Scientist: A leucine on a helix, among mostly polar neighbours, marks our site on a DUF2799 domain-containing protein from Vibrio. The binder is a nanobody, numbered sequentially rather than by an antibody scheme.

Target: MKWKVLLFSFALVGCSSQITPMLSDDVDAWQSYGEQRASDGYIVQSEKKLLAYAISGEVTSEQYQAYLNGYQLGKEEYCQQDARMLGRLGKPYRGICNDIDPFFQSDYDNAYRLW

Starting binder: QVQLVESGGGLVQPGGSLRLSCAASGSTKHIMSMGWYRQAPGEQRESVASMLIVGRTKYADSVKGRFTISRDNAKNTVALQMNSLKPEDTAVYYCHAQAVRGDKEKPYWGQGTQVTVSS

Structure prediction before any mutation:
Amino acid sequence: MKWKVLLFSFALVGCSSQITPMLSDDVDAWQSYGEQRASDGYIVQSEKKLLAYAISGEVTSEQYQAYLNGYQLGKEEYCQQDARMLGRLGKPYRGICNDIDPFFQSDYDNAYRLW
Amino acid sequence: QVQLVESGGGLVQPGGSLRLSCAASGSTKHIMSMGWYRQAPGEQRESVASMLIVGRTKYADSVKGRFTISRDNAKNTVALQMNSLKPEDTAVYYCHAQAVRGDKEKPYWGQGTQVTVSS
């Protein structure tokens, strides 16, 4: 029986993208990762930090540029949401919208503080 | 850590054209976007046009169809072709870049170049 059940539990640990995402050499994967990161509201990552996620152990200029382009696309979408609703739902906001919507932070803070 | 140098401003008659150019130097691989802002006397600085490093563009409504942002061959240079200029386009035009420094974004600005549209 049950070695496969134990592997199932171990696989759940391995599925966390927050621990060690494995980015292939495909430039489109880097763009998609950047877009998802900003769409989830996370701050941008430096090239140095991205090294730990690269399957090859290297980050090319093309891959890093694709990551940054994706991040900007996701950030533009993320910052279109209603900051008051985000705050009312108690979701985290990490301050990434200052250049796109200078009122996002204050709208978020005012709604969040009602809790 | 990123330096921006504008060129191409000047005096032009209404209906005329100008082409602004901006070259980035320094840590240019960290650039996320480049673009143009303008500021008229007594007004707030406003975005005019922007371009992501892979080519997606955005324009202010007041300039759509008249202004075109493009990348020059060097890829770290952006240009703003301004056609059908109007007196209300008179402003100081600033090159802008958004770039990663550490684990955060920083804005970088050029010195500005004057564009004057006058009969």
């Amino acid at each position: 029986m049950k070695w496969k059940v134990l592997l199932f539990s171990f696989a759940l640990v391995g599925c966390s993208s927050q621990i060690t995402p494995m980015l292939s050499d495909d430039v489109d994967a880097w763009q998609s990762y950047g877009e998802q990161r900003a769409s989830d509201g996370y701050i941008v990552q430096s090239e140095k930090k991205l090294l730990a996620y690269a399957i090859s152990g290297e980050v090319t200029s093309e891959q890093y540029q694709a990551y940054l382009n994706g991040y900007q696309l996701g950030k533009e979408e993320y910052c279109q949401q209603d900051a008051r609703m985000l705050g009312r739902l108690g979701k985290p906001y990490r301050g990434i919208c200052n250049d796109i919507d200078p009122f996002f932070q204050s709208d978020y803070d005012n709604a969040y503080r009602l809790w | 850590q990123v330096q921006l140098v504008e060129s191409g401003g000047g005096l032009v008659q209404p209906g005329g054209s100008l082409r602004l150019s901006c070259a980035a130097s320094g840590s240019t691989k960290h650039i996320m976007s480049m673009g143009w802002y303008r500021q008229a006397p007594g007004e707030q600085r406003e975005s005019v046009a922007s371009m992501l490093i892979v080519g997606r563009t955005k324009y202010a409504d007041s300039v759509k169809g008249r202004f075109t942002i493009s990348r020059d061959n060097a890829k770290n240079t952006v240009a703003l072709q301004m056609n059908s200029l109007k007196p209300e386009d008179t402003a100081v035009y600033y090159c802008h870049a958004q770039a990663v420094r550490g684990d955060k974004e920083k804005p970088y600005w050029g010195q500005g170049t004057q564009v004057t549209v006058s009969s």

Colleague: That leucine is the target's Leu68. Every structure and change in binding here is computed, not measured.

Scientist: Should I order Glu105Asp, in CDR3? Does it bind better or worse than the starting parent?

Colleague: Far worse, by prediction. Glu105 forms a salt bridge with target Lys75, and the variant has no reliable pose. Aspartate keeps the charge but is a carbon shorter, so reach may matter.

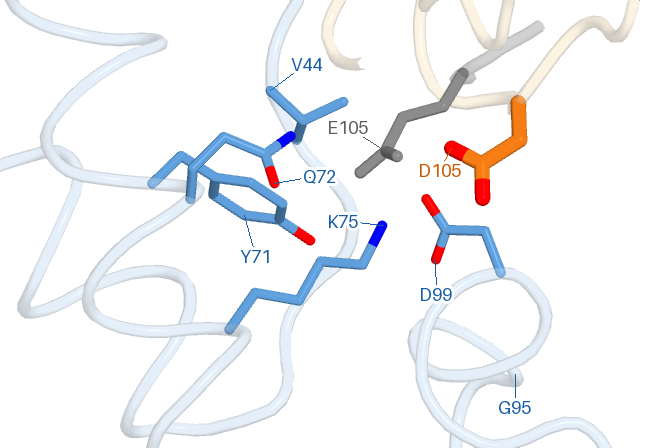
Glu105Asp near target Lys75 and Asp99, with the old side chain gray, the new one orange and target residues blue. Here and below, any dashes link polar atoms that lie close in one sampled model; the text counts only contacts that most of the models share.

Scientist: Would Gln98Asn, also in CDR3, make the binder better?

Colleague: Probably not; predicted binding looks unchanged. Gln98 grazes target Lys75 and Asp99, while the shorter amide hydrogen-bonds to Asp99. Binder Asp103 also gains a salt bridge with target Lys49, yet no benefit shows, and the parent stays.

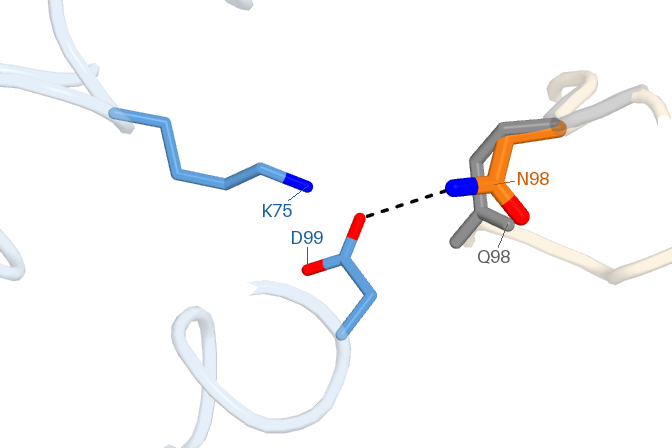
Gln98Asn beside target Lys75 and Asp99.

Scientist: Does Val54Thr, in CDR2, improve binding?

Colleague: Yes, in the model. Valine rests against target Asn69, whereas threonine lies against Leu73, and binder His30 switches its hydrogen bond from target Tyr64 to Glu47. Threonine has valine's shape with a hydroxyl, which may suit this partly polar helix. It joins the parent.

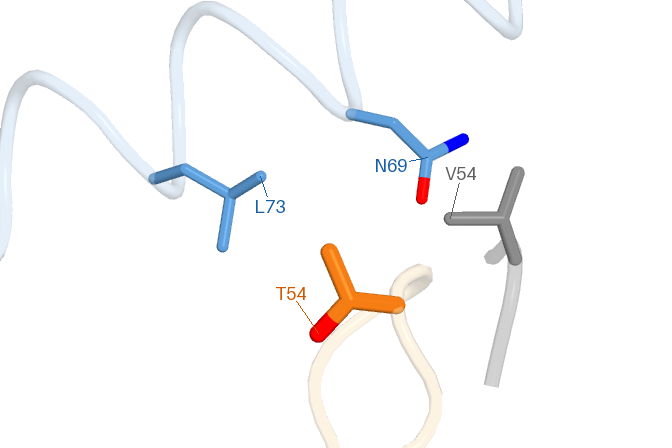
Val54Thr with target Asn69 and Leu73.

Scientist: Tighter or looser with Gln98Asn on this new parent?

Colleague: Tighter, as predicted this time, so it carries forward. Both amides only brush target Asp99, and the contacts don't explain the gain.

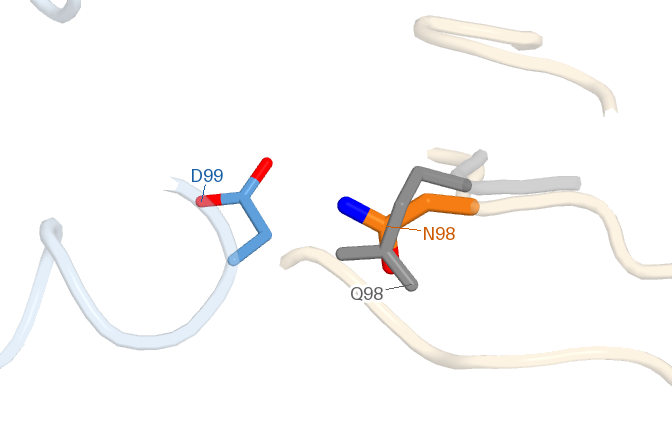
Gln98Asn beside target Asp99.

Scientist: How does Met32Tyr, in CDR1, change affinity?

Colleague: It is expected to lower it sharply. Methionine nestles against target Leu68 and Gln72, and no dependable pose emerges with tyrosine. A rigid ring may not fit where a flexible chain does.

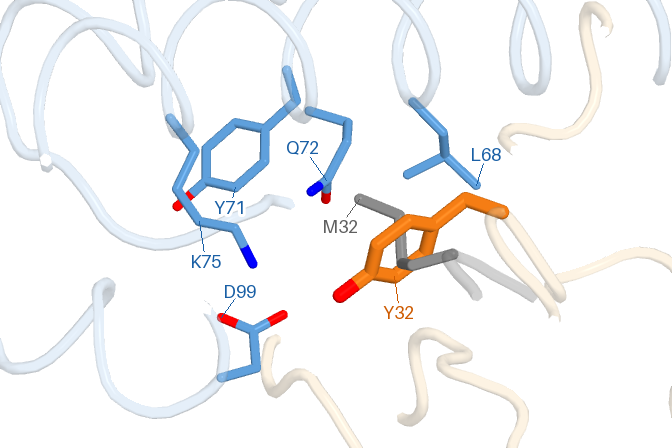
Met32Tyr with target Leu68, Tyr71 and Gln72.

Scientist: Is Arg56Ile + Asp103His + Glu105Asp an upgrade?

Colleague: No, a large predicted downgrade, with no convincing pose. In the parent, CDR2's Arg56 pairs with target Glu76, Asp103 hydrogen-bonds to target Ser46, and Glu105 pairs with target Lys75. Glu105Asp is damaging alone, so we can't judge the other two.

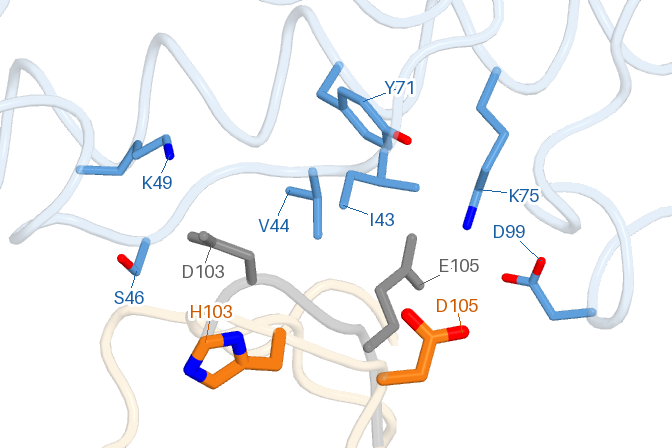
Asp103His + Glu105Asp laid onto the parent's pose, near target Ser46, Lys49 and Lys75.

Scientist: Would a Glu105Gln variant bind better or worse?

Colleague: Much worse, the model says, and its placement is uncertain. Glutamine keeps the length and removes the like charge near target Asp99, but cannot form the salt bridge with Lys75. Taken with the aspartate result, this suggests the position needs both charge and reach.

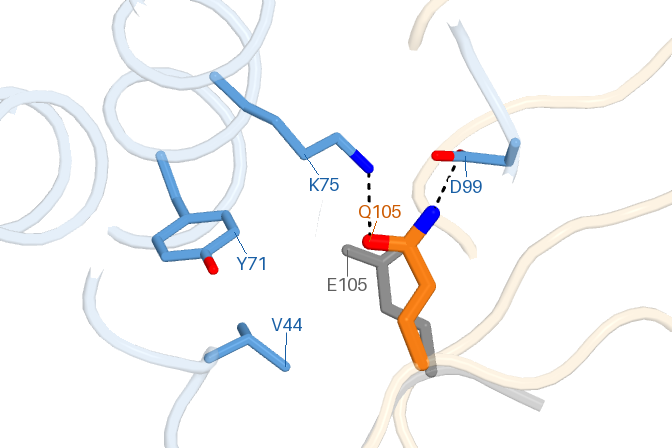
Glu105Gln near target Lys75 and Asp99.

Scientist: Would Leu52Ile + Ile53Val + Asp103Gly help?

Colleague: Probably not; predicted binding is far weaker. In CDR2, residue 52 trades target Glu76 for Asn69 and Leu73. Ile53 sits against target Leu68 and Asn69, with a backbone hydrogen bond to the latter, while the smaller valine only skims the helix. Glycine gives up the hydrogen bonds to target Ser46. Either loss could contribute.

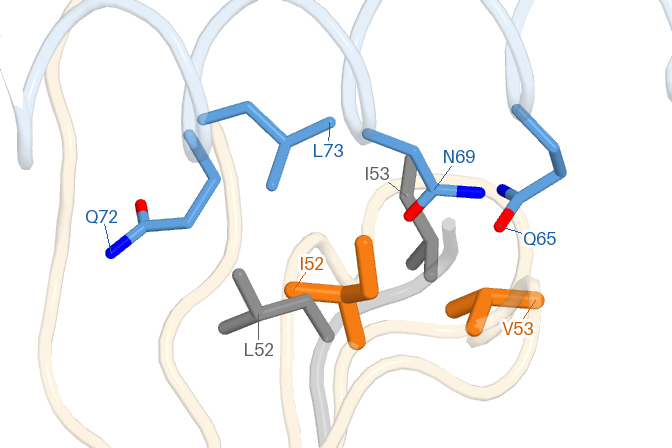
Leu52Ile + Ile53Val near target Asn69, Gln72 and Leu73, with the old binder laid onto the new pose.

Scientist: Does His30Tyr + Met32Leu + Lys104Gly improve binding?

Colleague: Yes, by prediction, and all three enter the parent. In CDR1, Tyr30 keeps histidine's contacts with target Glu47 and Tyr64 and adds packing against Glu47. Leu32 still meets target Leu68 and Gln72, adding a backbone hydrogen bond to Gln72. In CDR3, Lys104 hardly reaches target Val44, but Gly104 bonds to it backbone to backbone, perhaps helped by glycine's flexibility. The credit can't be divided.

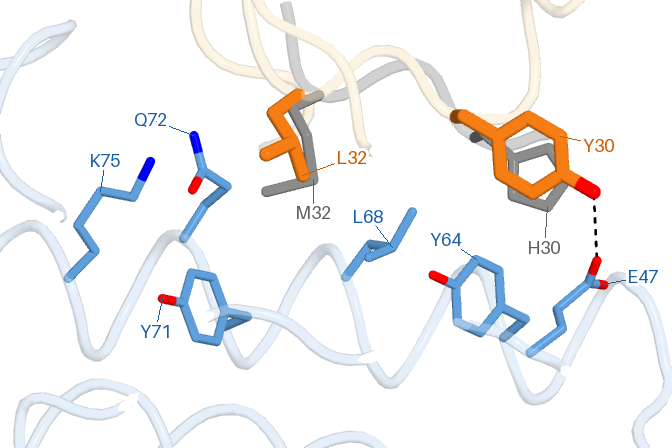
His30Tyr + Met32Leu with target Glu47, Tyr64, Leu68 and Gln72.

Scientist: Tighter or looser after Leu32Ser?

Colleague: Much looser, in the prediction. Serine hydrogen-bonds to target Gln72 but loses Leu68, and binder Ser33 loses its hydrogen bond to target Asp99. A small polar group seems a poor replacement for hydrophobic contact.

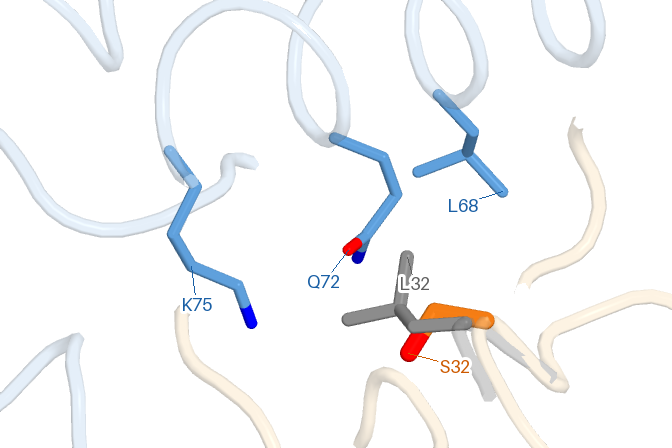
Leu32Ser with target Leu68 and Gln72.

Scientist: What does Leu32Ile + Ser33Asp do to affinity?

Colleague: Predicted affinity falls steeply, with no trustworthy pose. Isoleucine branches nearer the backbone, which may spoil the fit against target Leu68. Aspartate puts a negative charge where Ser33 bonds to target Asp99, inviting repulsion. Either could be responsible.

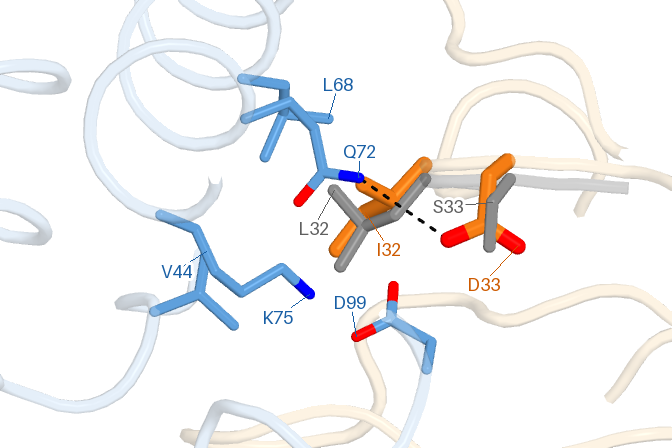
Leu32Ile + Ser33Asp near target Leu68, Gln72 and Asp99.

Scientist: Is Ile53Leu + Val100Phe an upgrade?

Colleague: No, a big computed downgrade, without a settled pose. Ile53 lies along target Leu68, Asn69 and Gln72, and CDR3's Val100 touches target Val44 and Leu68. Both replacements are hydrophobic, so shape or bulk may be the trouble, though neither is isolated.

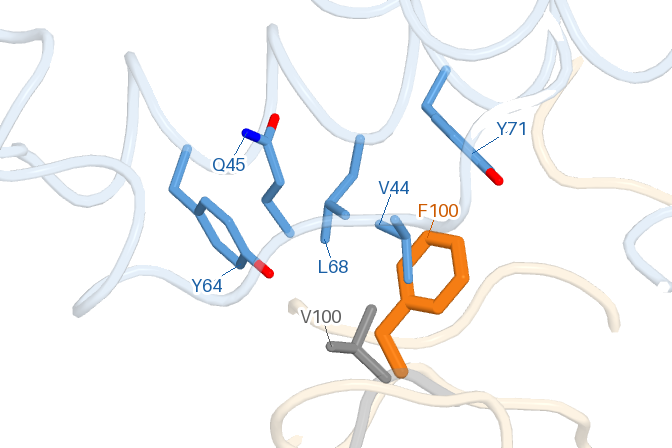
Val100Phe near target Val44, Tyr64 and Leu68.

Scientist: If I order Tyr30Asp + Leu52Phe, should it bind better or worse?

Colleague: Better, as modelled, and this becomes the parent. Leu52 touches target Glu76, whereas the larger phenylalanine spans Gln72, Asp99 and Ile100. Asp30 gives up tyrosine's packing and its hydrogen bond to target Glu47, bonding to Tyr64 instead despite Glu47's like charge nearby. Leu32 also loses target Gln72. The ring's wider reach plausibly helps, but the substitutions aren't separated.

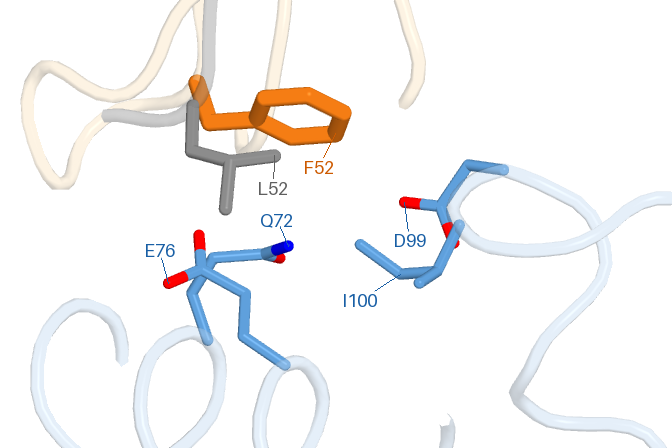
Leu52Phe with target Gln72, Glu76, Asp99 and Ile100.

Scientist: Would Leu32Trp make it better?

Colleague: Probably not; it looks far worse in the model. Tryptophan meets target Val44 instead of Leu68, and binder Lys29 and Ile53 lose packing too. As with tyrosine, the ring may be too bulky.

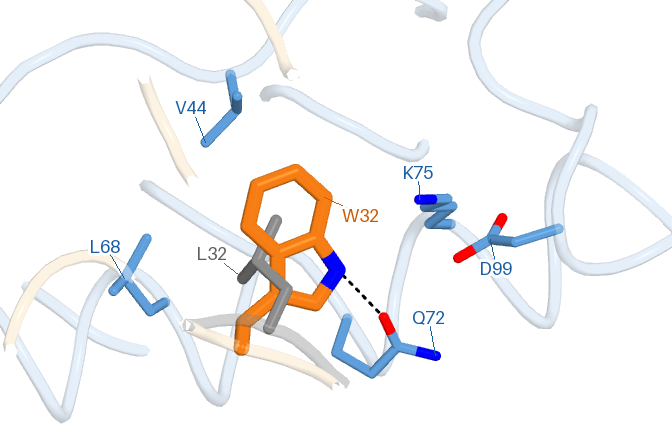
Leu32Trp with target Val44, Leu68 and Gln72.

Scientist: Does Asn98Arg improve binding?

Colleague: No, it's predicted to be roughly neutral, so Asn98 stays. Arginine leans on target Asp99, which asparagine only grazes, but the opposite charges form no salt bridge.

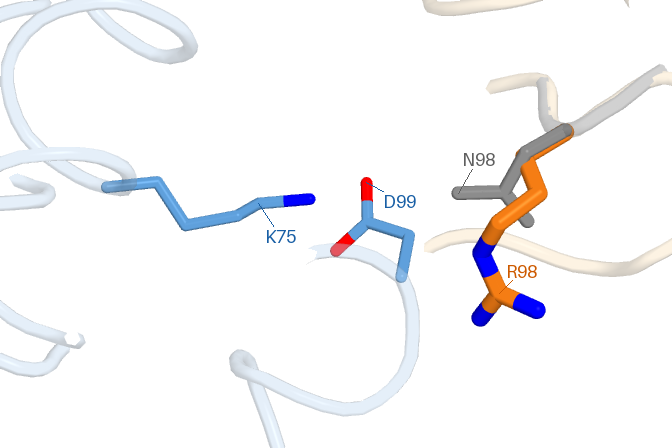
Asn98Arg beside target Lys75 and Asp99.

Scientist: Tighter or looser after Lys29Asp + Asn98Leu?

Colleague: Far looser, by computation. CDR1's residue 29 keeps its backbone hydrogen bond to target Gln65 but loses the salt bridge with Glu47 and the packing against Tyr64. Binder Asp30 loses its bond to Tyr64 as well, while Leu98 gains contact with target Asp99. I suspect the charge reversal, though it isn't tested alone.

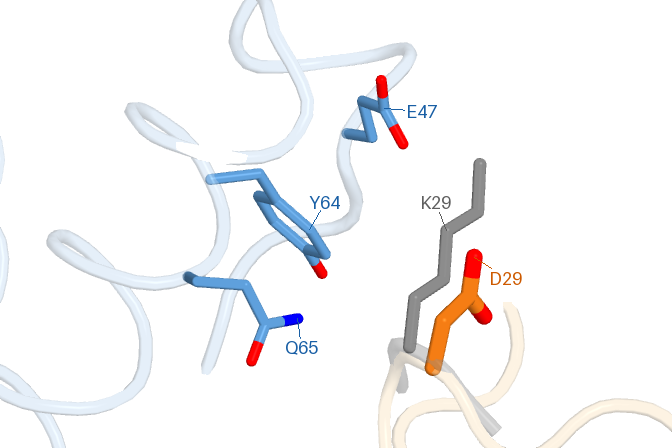
Lys29Asp with target Glu47, Tyr64 and Gln65.

Scientist: How does Leu32Gly + Asn98Asp + Asp103Leu change affinity?

Colleague: It probably lowers it greatly; the model finds no secure pose. Glycine has no side chain to offer target Leu68, Asp98 brings a negative charge near target Asp99, and leucine can't replace Asp103's polar bonds to target Ser46 and Lys49. Any of these could matter.

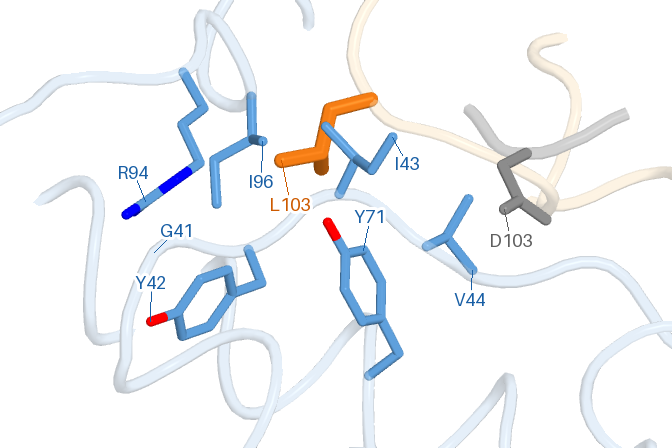
Asp103Leu laid onto the parent's pose, near target Tyr42, Ile43 and Val44.

Scientist: Is Asn98Ser an upgrade?

Colleague: More of a sidegrade, by prediction, and the parent stands. Asparagine's faint contacts with target Lys75 and Asp99 give way to no consistent contact, so they seem to contribute little.

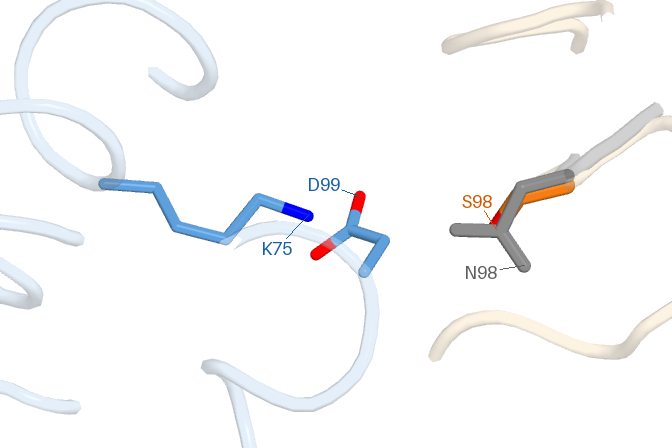
Asn98Ser beside target Lys75 and Asp99.

Scientist: Which design comes out best overall?

Colleague: The parent from round 13, carrying His30Asp + Met32Leu + Leu52Phe + Val54Thr + Gln98Asn + Lys104Gly. It is predicted to bind far better than the start, with a confidently modelled interface.

Final binder: QVQLVESGGGLVQPGGSLRLSCAASGSTKDILSMGWYRQAPGEQRESVASMFITGRTKYADSVKGRFTISRDNAKNTVALQMNSLKPEDTAVYYCHANAVRGDGEKPYWGQGTQVTVSS

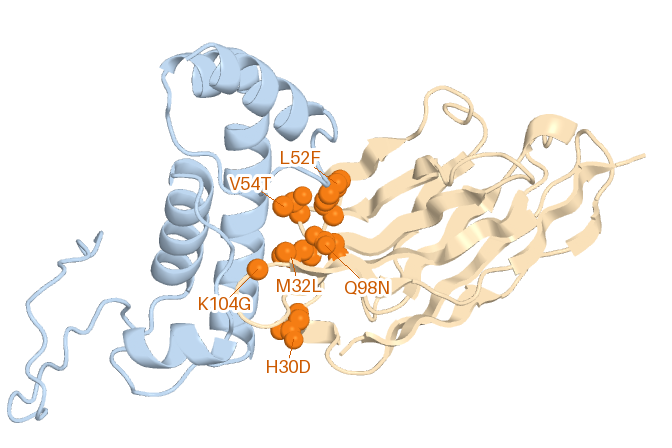
The whole final complex, with the target pale blue, the binder pale orange and side chains that differ from the start as orange spheres.

Scientist: So what does this target want from a binder?

Colleague: The predictions favor a medium-sized hydrophobic side chain at binder position 32, such as leucine, against target Leu68, and glutamate at 105 to reach target Lys75. Thr54 is favored over valine beside target Leu73.

Less certainly, because the evidence comes from combined substitutions, they favor Lys29 opposite target Glu47, and Asp103 at target Ser46 and Lys49. The same caution applies to Phe52 and Ile53 along the target helix, and to Val100 and Gly104 against target Val44.

Position 98 is tolerant, with arginine and serine predicted to do about as well as asparagine. Avoid large rings or serine at 32, and avoid shortening or neutralizing Glu105.